Client: The target is a Crp/Fnr family transcriptional regulator from Pseudomonadota.

Target sequence: MRIVSAAQEILERLAGGSLPDWHLVESALRRKPLAPGDCLFLVGVAHPVVYFVESGVIKMVYETYDGDAWVKAFAAEGRFFASLAALTPGGVTSFSAIAACPASVESLPYHLLDQLGDKYPQWQRALRRGFEIYGFRKEARERDLLTLSAEERYRRFIEEYPHIAERVTDRDIAGYVRVTPVALSRIKARIKLRQTEEDDAF

Starting nanobody sequence: QVQLQESGGGLVQPGGSLRLSCAASGSTYGIDLTGWYRQPPGKQREWVATILGAGSTDYADSVKGRFAISRDNAKNTVYLQMNDLKPEDTAVYYCNALSGVGNSWGQGTQVTVSS

Structure prediction before any mutation:
């Protein structure tokens, strides 16, 4: 267990140091334990809340009209997330957030963070850096979806996020790679066969 | 799961230069930002500079114009170029990475600026 909250650890690194009026944040901070499958929030609701992952994995899910569910992103320890659409006045969430495994998150109302950013340059830096990181991740994700094959996306996910891969289902991974579960099974089989052939050749 | 190793510290005269290196290993994908911090003798650790994964940089006022943070992605290494060094820059310099596996610190490297 951390002596310092996940929110404090993340926000202080974004700011580069301690943050003024932290006691206001501490009094507003809420921790929420989640069982696998628990829904943190659903798409289409007024929810201007920023989350910080203390433990576990949260999946962020888009559902299409046809009832398909795709995973836009995962968040694990050390990460933060929000539905950006919900942070604007009158906005609503654009995805559902669901625990993919046992998890614990901390939450803060965005309004508090926004007000602190108006008062203090340290808070403004933390918010600016948070949005920059979030934007960079979205740009990288979009590039991968447009330029890599499904097999290349799967390999990258396994190599780069092994801690997430071991804690989520194959259905969740298929949703993230943007393929059907059957297609993912075929990809995994091809990779395993190719590795066996390479091992036998050497 | 992220391991950080600082190097490049040493003794230097005022006005001199040093380049610190922070080599990252282990689960290095998803490092959101890397920062340099320093702890002067008898004082608390203080922030020096930050570089984001996308390349944006920020500096503490005390080092702006003298220090430059940069990254070599092929080597998983972040550098701190320190120019026009002053005795006030004497400290143990630490590298920190915030990633999807948490907050990681290096062991530190000593920089001493003395005539």
């Amino acid at each position: 267990m951390r002596i310092v909250s996940a929110a404090q650890e993340i926000l202080e690194r974004l700011a580069g140091g301690s943050l003024p009026d932290w006691h206001l944040v501490e009094s507003a901070l809420r921790r929420k334990p989640l069982a696998p499958g628990d829904c943190l929030f659903l798409v289409g609701v007024a929810h201007p809340v920023v989350y910080f992952v203390e433990s576990g994995v949260i999946k962020m899910v888009y559902e299409t009209y046809d009832g398909d569910a795709w995973v836009k992103a995962f968040a694990a320890e050390g990460r933060f997330f929000a539905s950006l659409a919900a942070l604007t006045p009158g906005g609503v969430t654009s995805f559902s957030a669901i625990a993919a495994c046992p998890a614990s998150v901390e939450s803060l109302p965005y309004h508090l963070l926004d007000q602190l950013g108006d008062k203090y340059p340290q808070w403004q830096r933390a918010l600016r850096r948070g949005f920059e990181i979030y934007g960079f991740r979205k740009e990288a994700r979009e590039r991968d979806l447009l330029t890599l094959s499904a097999e290349e996306r799967y390999r990258r996910f396994i190599e780069e996020y092994p801690h997430i891969a071991e804690r989520v289902t194959d259905r969740d991974i298929a949703g993230y790679v943007r393929v059907t579960p059957v297609a993912l099974s075929r990809i995994k089989a091809r990779i395993k066969l190719r590795q066996t052939e390479e091992d036998d050749a050497f | 799961q992220v391991q950080l190793q600082e190097s490049g510290g040493g003794l230097v005269q005022p006005g001199g230069s040093l380049r610190l290196s922070c080599a990252a290993s282990g689960s290095t994908y998803g490092i959101d930002l890397t920062g340099w911090y320093r702890q002067p003798p008898g004082k608390q650790r203080e922030w020096v500079a930050t570089i984001l994964g996308a390349g944006s940089t920020d500096y503490a006022d005390s080092v702006k114009g003298r220090f430059a943070i940069s990254r070599d992605n092929a080597k998983n290494t972040v550098y701190l170029q320190m120019n026009d060094l002053k005795p006030e820059d004497t400290a143990v310099y630490y590298c920190n990475a915030l990633s999807g596996v948490g907050n990681s610190w290096g062991q530190g490297t000593q920089v001493t600026v003395s005539s």

Consultant: All structures and binding outcomes here are computational estimates, and none has been measured.

Client: Numbering each chain sequentially, what does G100→D do in the nanobody's CDR3? The glycine only grazes target A76, E77 and R79.

Consultant: It is predicted to boost binding and becomes the current lead. The aspartate forms a salt bridge with target R79, hydrogen-bonds to H163 and rests against Y161. Pairing with the arginine's positive charge probably helps.

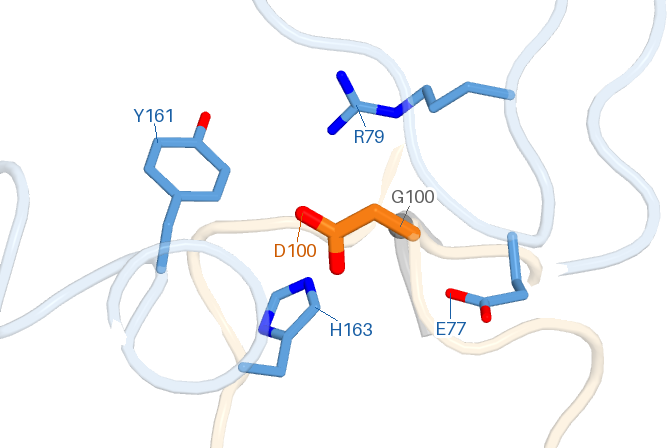
G100→D is shown near target E77, R79, Y161 and H163, with the old residue gray, the new one orange and the target's residues blue. Only one of the repeated predictions is pictured each time, with dashes for its possible hydrogen bonds; only those that persist from model to model count as bonds in the text.

Client: What about N96→Q in CDR3? The asparagine hydrogen-bonds to target R13.

Consultant: This variant ranks worse, so N96 stays. Glutamine still touches R13, but both its hydrogen bond and that of binder N103 to the arginine are lost, although binder Y37 gains one. The longer side chain may upset the local geometry.

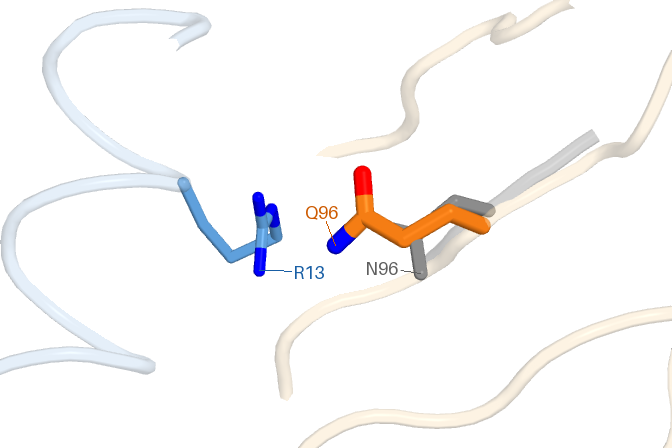
N96→Q is shown beside target R13.

Client: And G53→I in CDR2, where glycine hardly reaches target F136?

Consultant: Predicted affinity rises, and the substitution joins D100 in the current lead. Isoleucine lies against the F136 ring, a plausible hydrophobic gain. The backbones of binder Y29 and I31 also pick up hydrogen bonds to target R137.

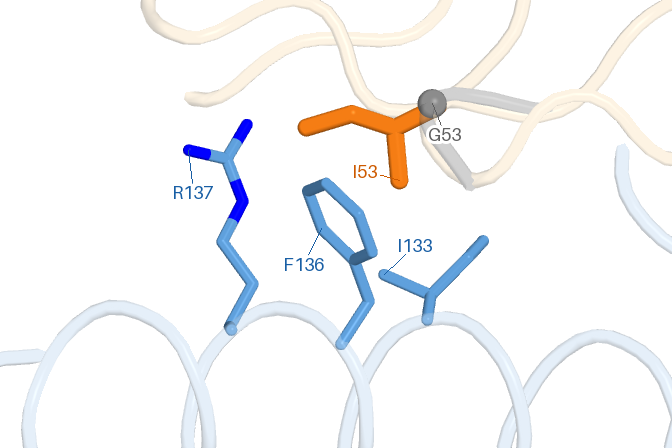
G53→I is shown with target I133, F136 and R137.

Client: Next door, binder L52 nestles against target R129, E132 and I133. How does L52→N fare?

Consultant: It scores below the current lead, and leucine is kept. Asparagine hydrogen-bonds to E132 but gives up the packing, which suggests that nonpolar contact with this helix is worth more than the polar bond.

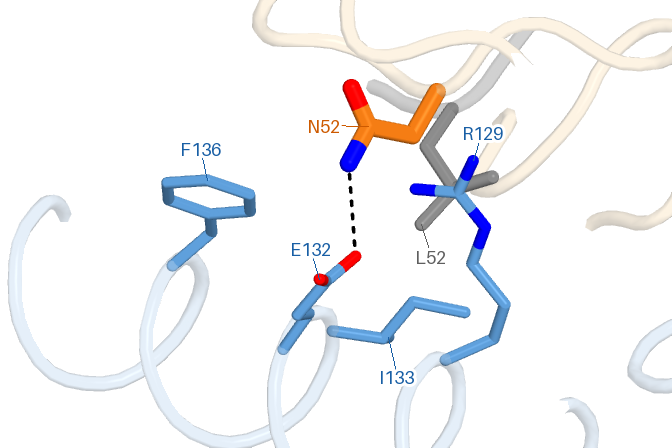
L52→N is shown with target R129, E132, I133 and F136.

Client: In CDR1, Y29 leans on target E160 and Y161, and its backbone bonds to R137. What happens with Y29→S?

Consultant: Predicted affinity is essentially unchanged, so the current lead stands. Serine keeps the R137 bond and E160 contact, and adds a hydrogen bond to the E160 backbone. That may offset losing the Y161 contact and the backbone bond between binder V101 and target E77.

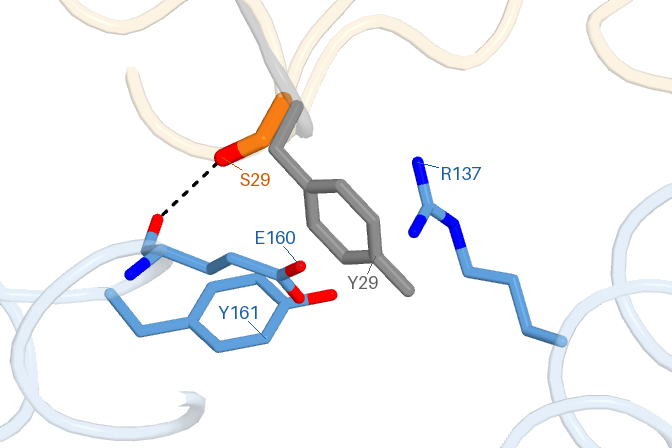
Y29→S is shown near target R137, E160 and Y161.

Client: The backbone of binder G30 hydrogen-bonds to target R79 and R137. What does G30→D do?

Consultant: It is predicted to diminish binding and is not kept. Aspartate retains those bonds, touches target Y161 and hydrogen-bonds to H163, but binder Y29 and I31 lose their backbone bonds to R137. Glycine may permit a loop shape that serves its neighbors.

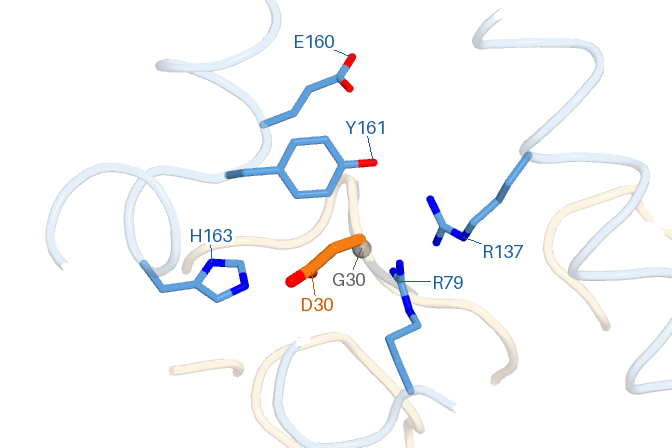
G30→D is shown among target R79, R137, E160, Y161 and H163.

Client: How about L52→E, replacing the leucine that contacts target R129, E132 and I133?

Consultant: The variant ranks far worse, so L52 remains. No reliable pose emerges, leaving no contacts to interpret. Repulsion from target E132 is possible, and both polar replacements are consistent with a preference for a hydrophobic residue here.

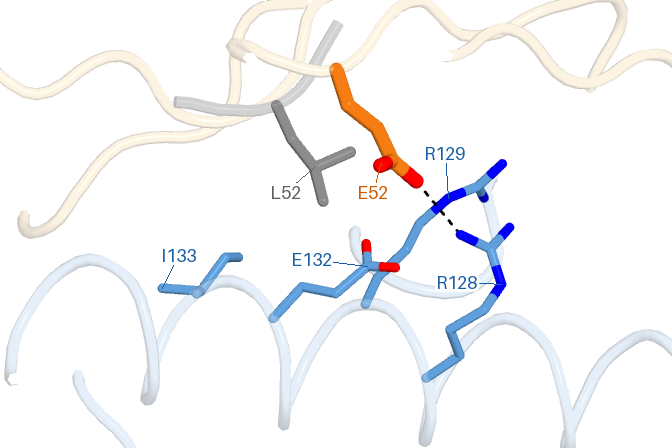
L52→E is shown with target R128, R129, E132 and I133.

Client: D32 in CDR1 forms salt bridges with target R79 and R137 and touches I133. What comes of D32→W?

Consultant: Predicted affinity falls sharply, and aspartate stays. Tryptophan presses against target I133, F136 and R137, but the salt bridges vanish, along with the backbone bonds from binder Y29 and G30. The acid probably anchors this loop to the arginines.

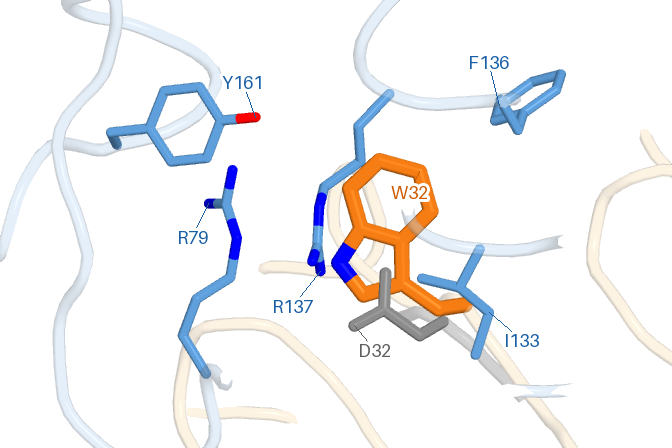
D32→W is shown among target R79, I133, F136, R137 and Y161.

Client: And D100→I? The aspartate pairs with target R79, bonds to H163 and contacts Y161.

Consultant: It scores far below the current lead, which keeps D100. Isoleucine touches target A76, R79, Y161, H163 and I164 and makes a backbone bond with E77. Broader contact apparently cannot replace the salt bridge and the H163 hydrogen bond.

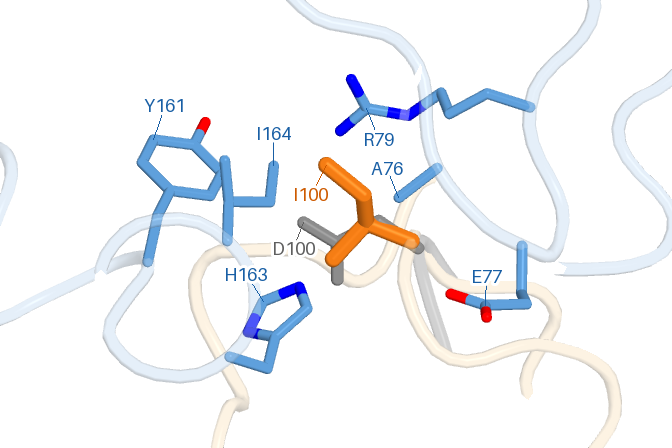
D100→I is shown with target A76, E77, R79, Y161, H163 and I164.

Client: What about Y29→F, given the tyrosine's contacts with target E160, Y161 and R137?

Consultant: It ranks about level, and Y29 is retained. Phenylalanine keeps the E160 contact and the backbone bond to R137, but leaves Y161. Together with serine, it suggests that the backbone matters more here than the side chain.

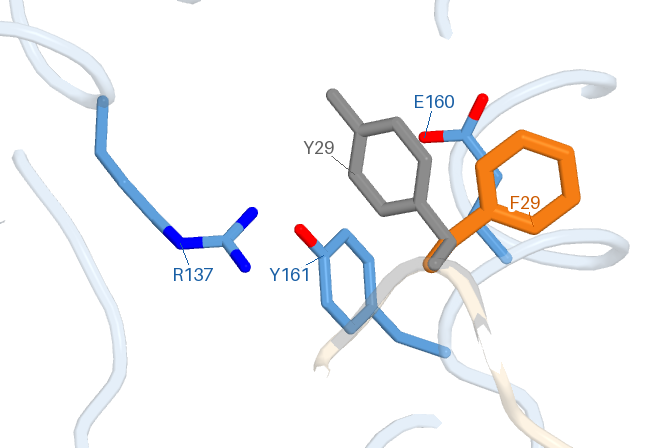
Y29→F is shown near target R137, E160 and Y161.

Client: How does D100→G compare? It removes the side chain that meets target R79, Y161 and H163.

Consultant: Predicted affinity decreases, so the aspartate remains. Glycine offers only a backbone hydrogen bond to H163. This supports the idea that the charged side chain still contributes with binder I53 present.

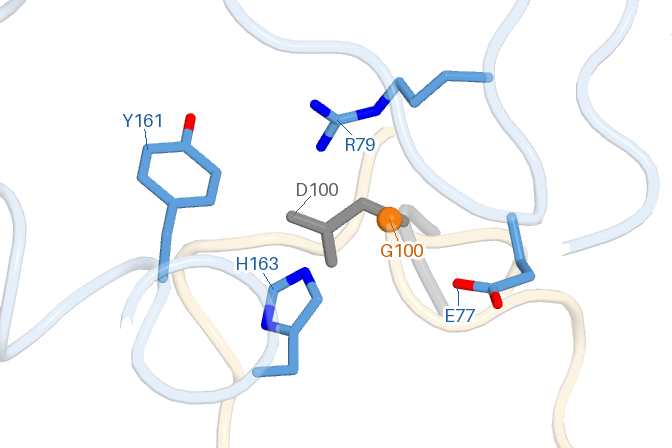
D100→G is shown with target E77, R79, Y161 and H163.

Client: N103 in CDR3 rests against target R13. What does N103→S do?

Consultant: Predicted affinity increases, and the current lead now carries S103 alongside I53 and D100. Serine touches target E9 and hydrogen-bonds to it. Its short hydroxyl-bearing side chain seems well placed for that carboxylate.

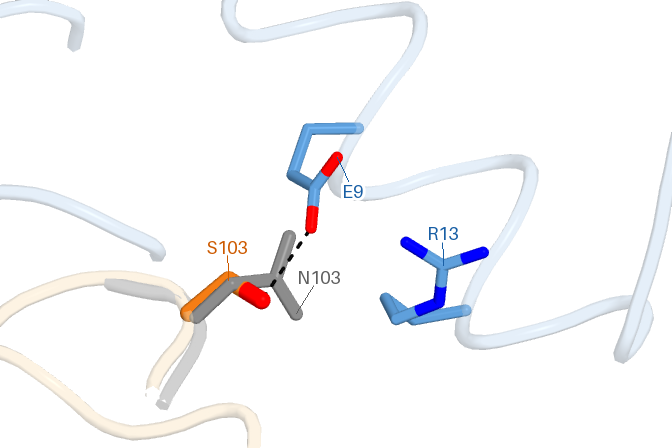
N103→S is shown beside target E9 and R13.

Client: And T57→I in CDR2, where the threonine's backbone bonds to target R129?

Consultant: The variant scores about the same and is not carried forward. Isoleucine only brushes R129, and the bond is gone. The contacts do not explain why that loss costs so little.

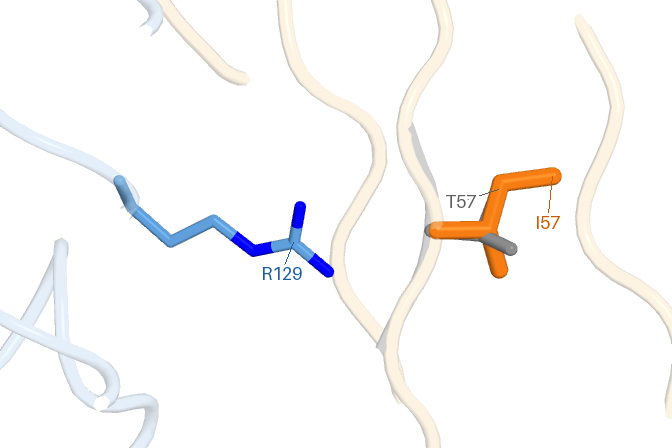
T57→I is shown beside target R129.

Client: L98 in CDR3 sits against target I10 and R13. What happens with L98→V?

Consultant: It is predicted to diminish binding greatly, so leucine stays. Valine keeps R13 but loses I10, and binder D58 no longer packs against target R125. The shorter side chain probably cannot reach the hydrophobic surface of I10.

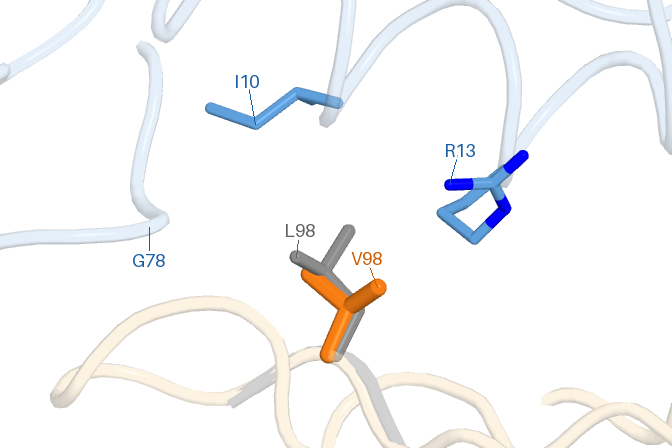
L98→V is shown with target I10, R13 and G78.

Client: L33 in CDR1 contacts target R13 and L14. How does L33→F fare?

Consultant: Predicted affinity falls steeply, and L33 is kept. Phenylalanine holds those contacts and adds target I133, while binder N96 gains a bond to R13. However, binder V101 and G102 lose their backbone bonds to target E77, and binder S103 loses its packing against target E9. The larger ring may push CDR3 out of position.

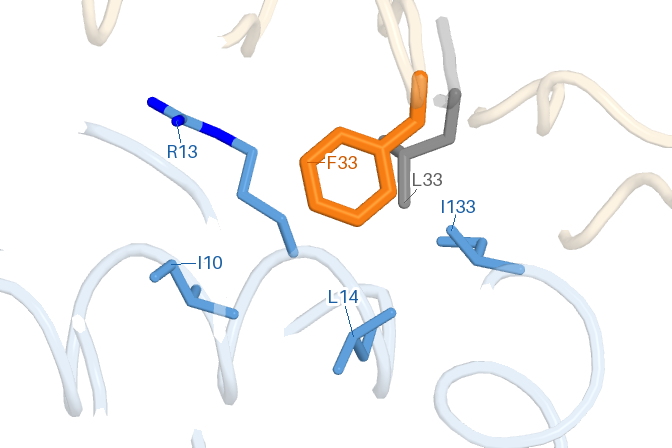
L33→F is shown among target I10, R13, L14 and I133.

Client: Which design ranks best overall?

Consultant: The one with G53→I + G100→D + N103→S. It ranks far better than the starting nanobody, and its interface is predicted with confidence.

Its sequence: QVQLQESGGGLVQPGGSLRLSCAASGSTYGIDLTGWYRQPPGKQREWVATILIAGSTDYADSVKGRFAISRDNAKNTVYLQMNDLKPEDTAVYYCNALSDVGSSWGQGTQVTVSS

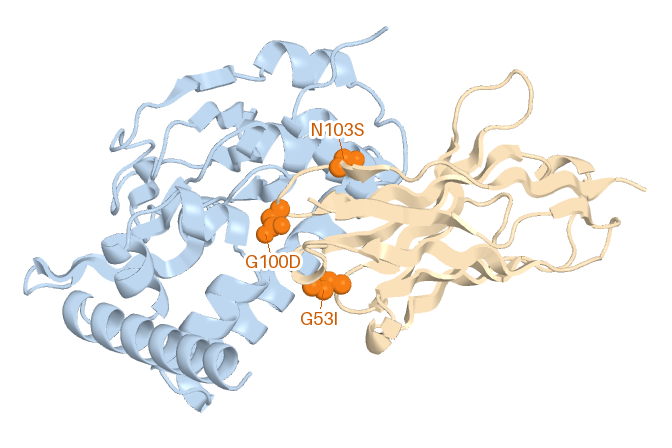
The whole complex is shown with the target pale blue, the binder pale orange and the side chains of G53→I + G100→D + N103→S as orange spheres.

Client: What does this target want from a binder?

Consultant: The predictions favor aspartates at binder positions 32 and 100, both facing target R79, with D32 also reaching R137. They favor leucines at binder positions 33, 52 and 98 against the target's helices, isoleucine at 53 against target F136, and a small hydrogen-bonding serine at 103 beside target E9. Glycine at binder position 30 appears to preserve CDR1's backbone bonds, while positions 29 and 57 tolerate the replacements tried.

They argue against removing either aspartate, making position 52 polar, putting an acid at 30, lengthening 96, shortening 98 or enlarging 33. Extra contact tends not to raise predicted affinity when it displaces salt bridges or backbone hydrogen bonds.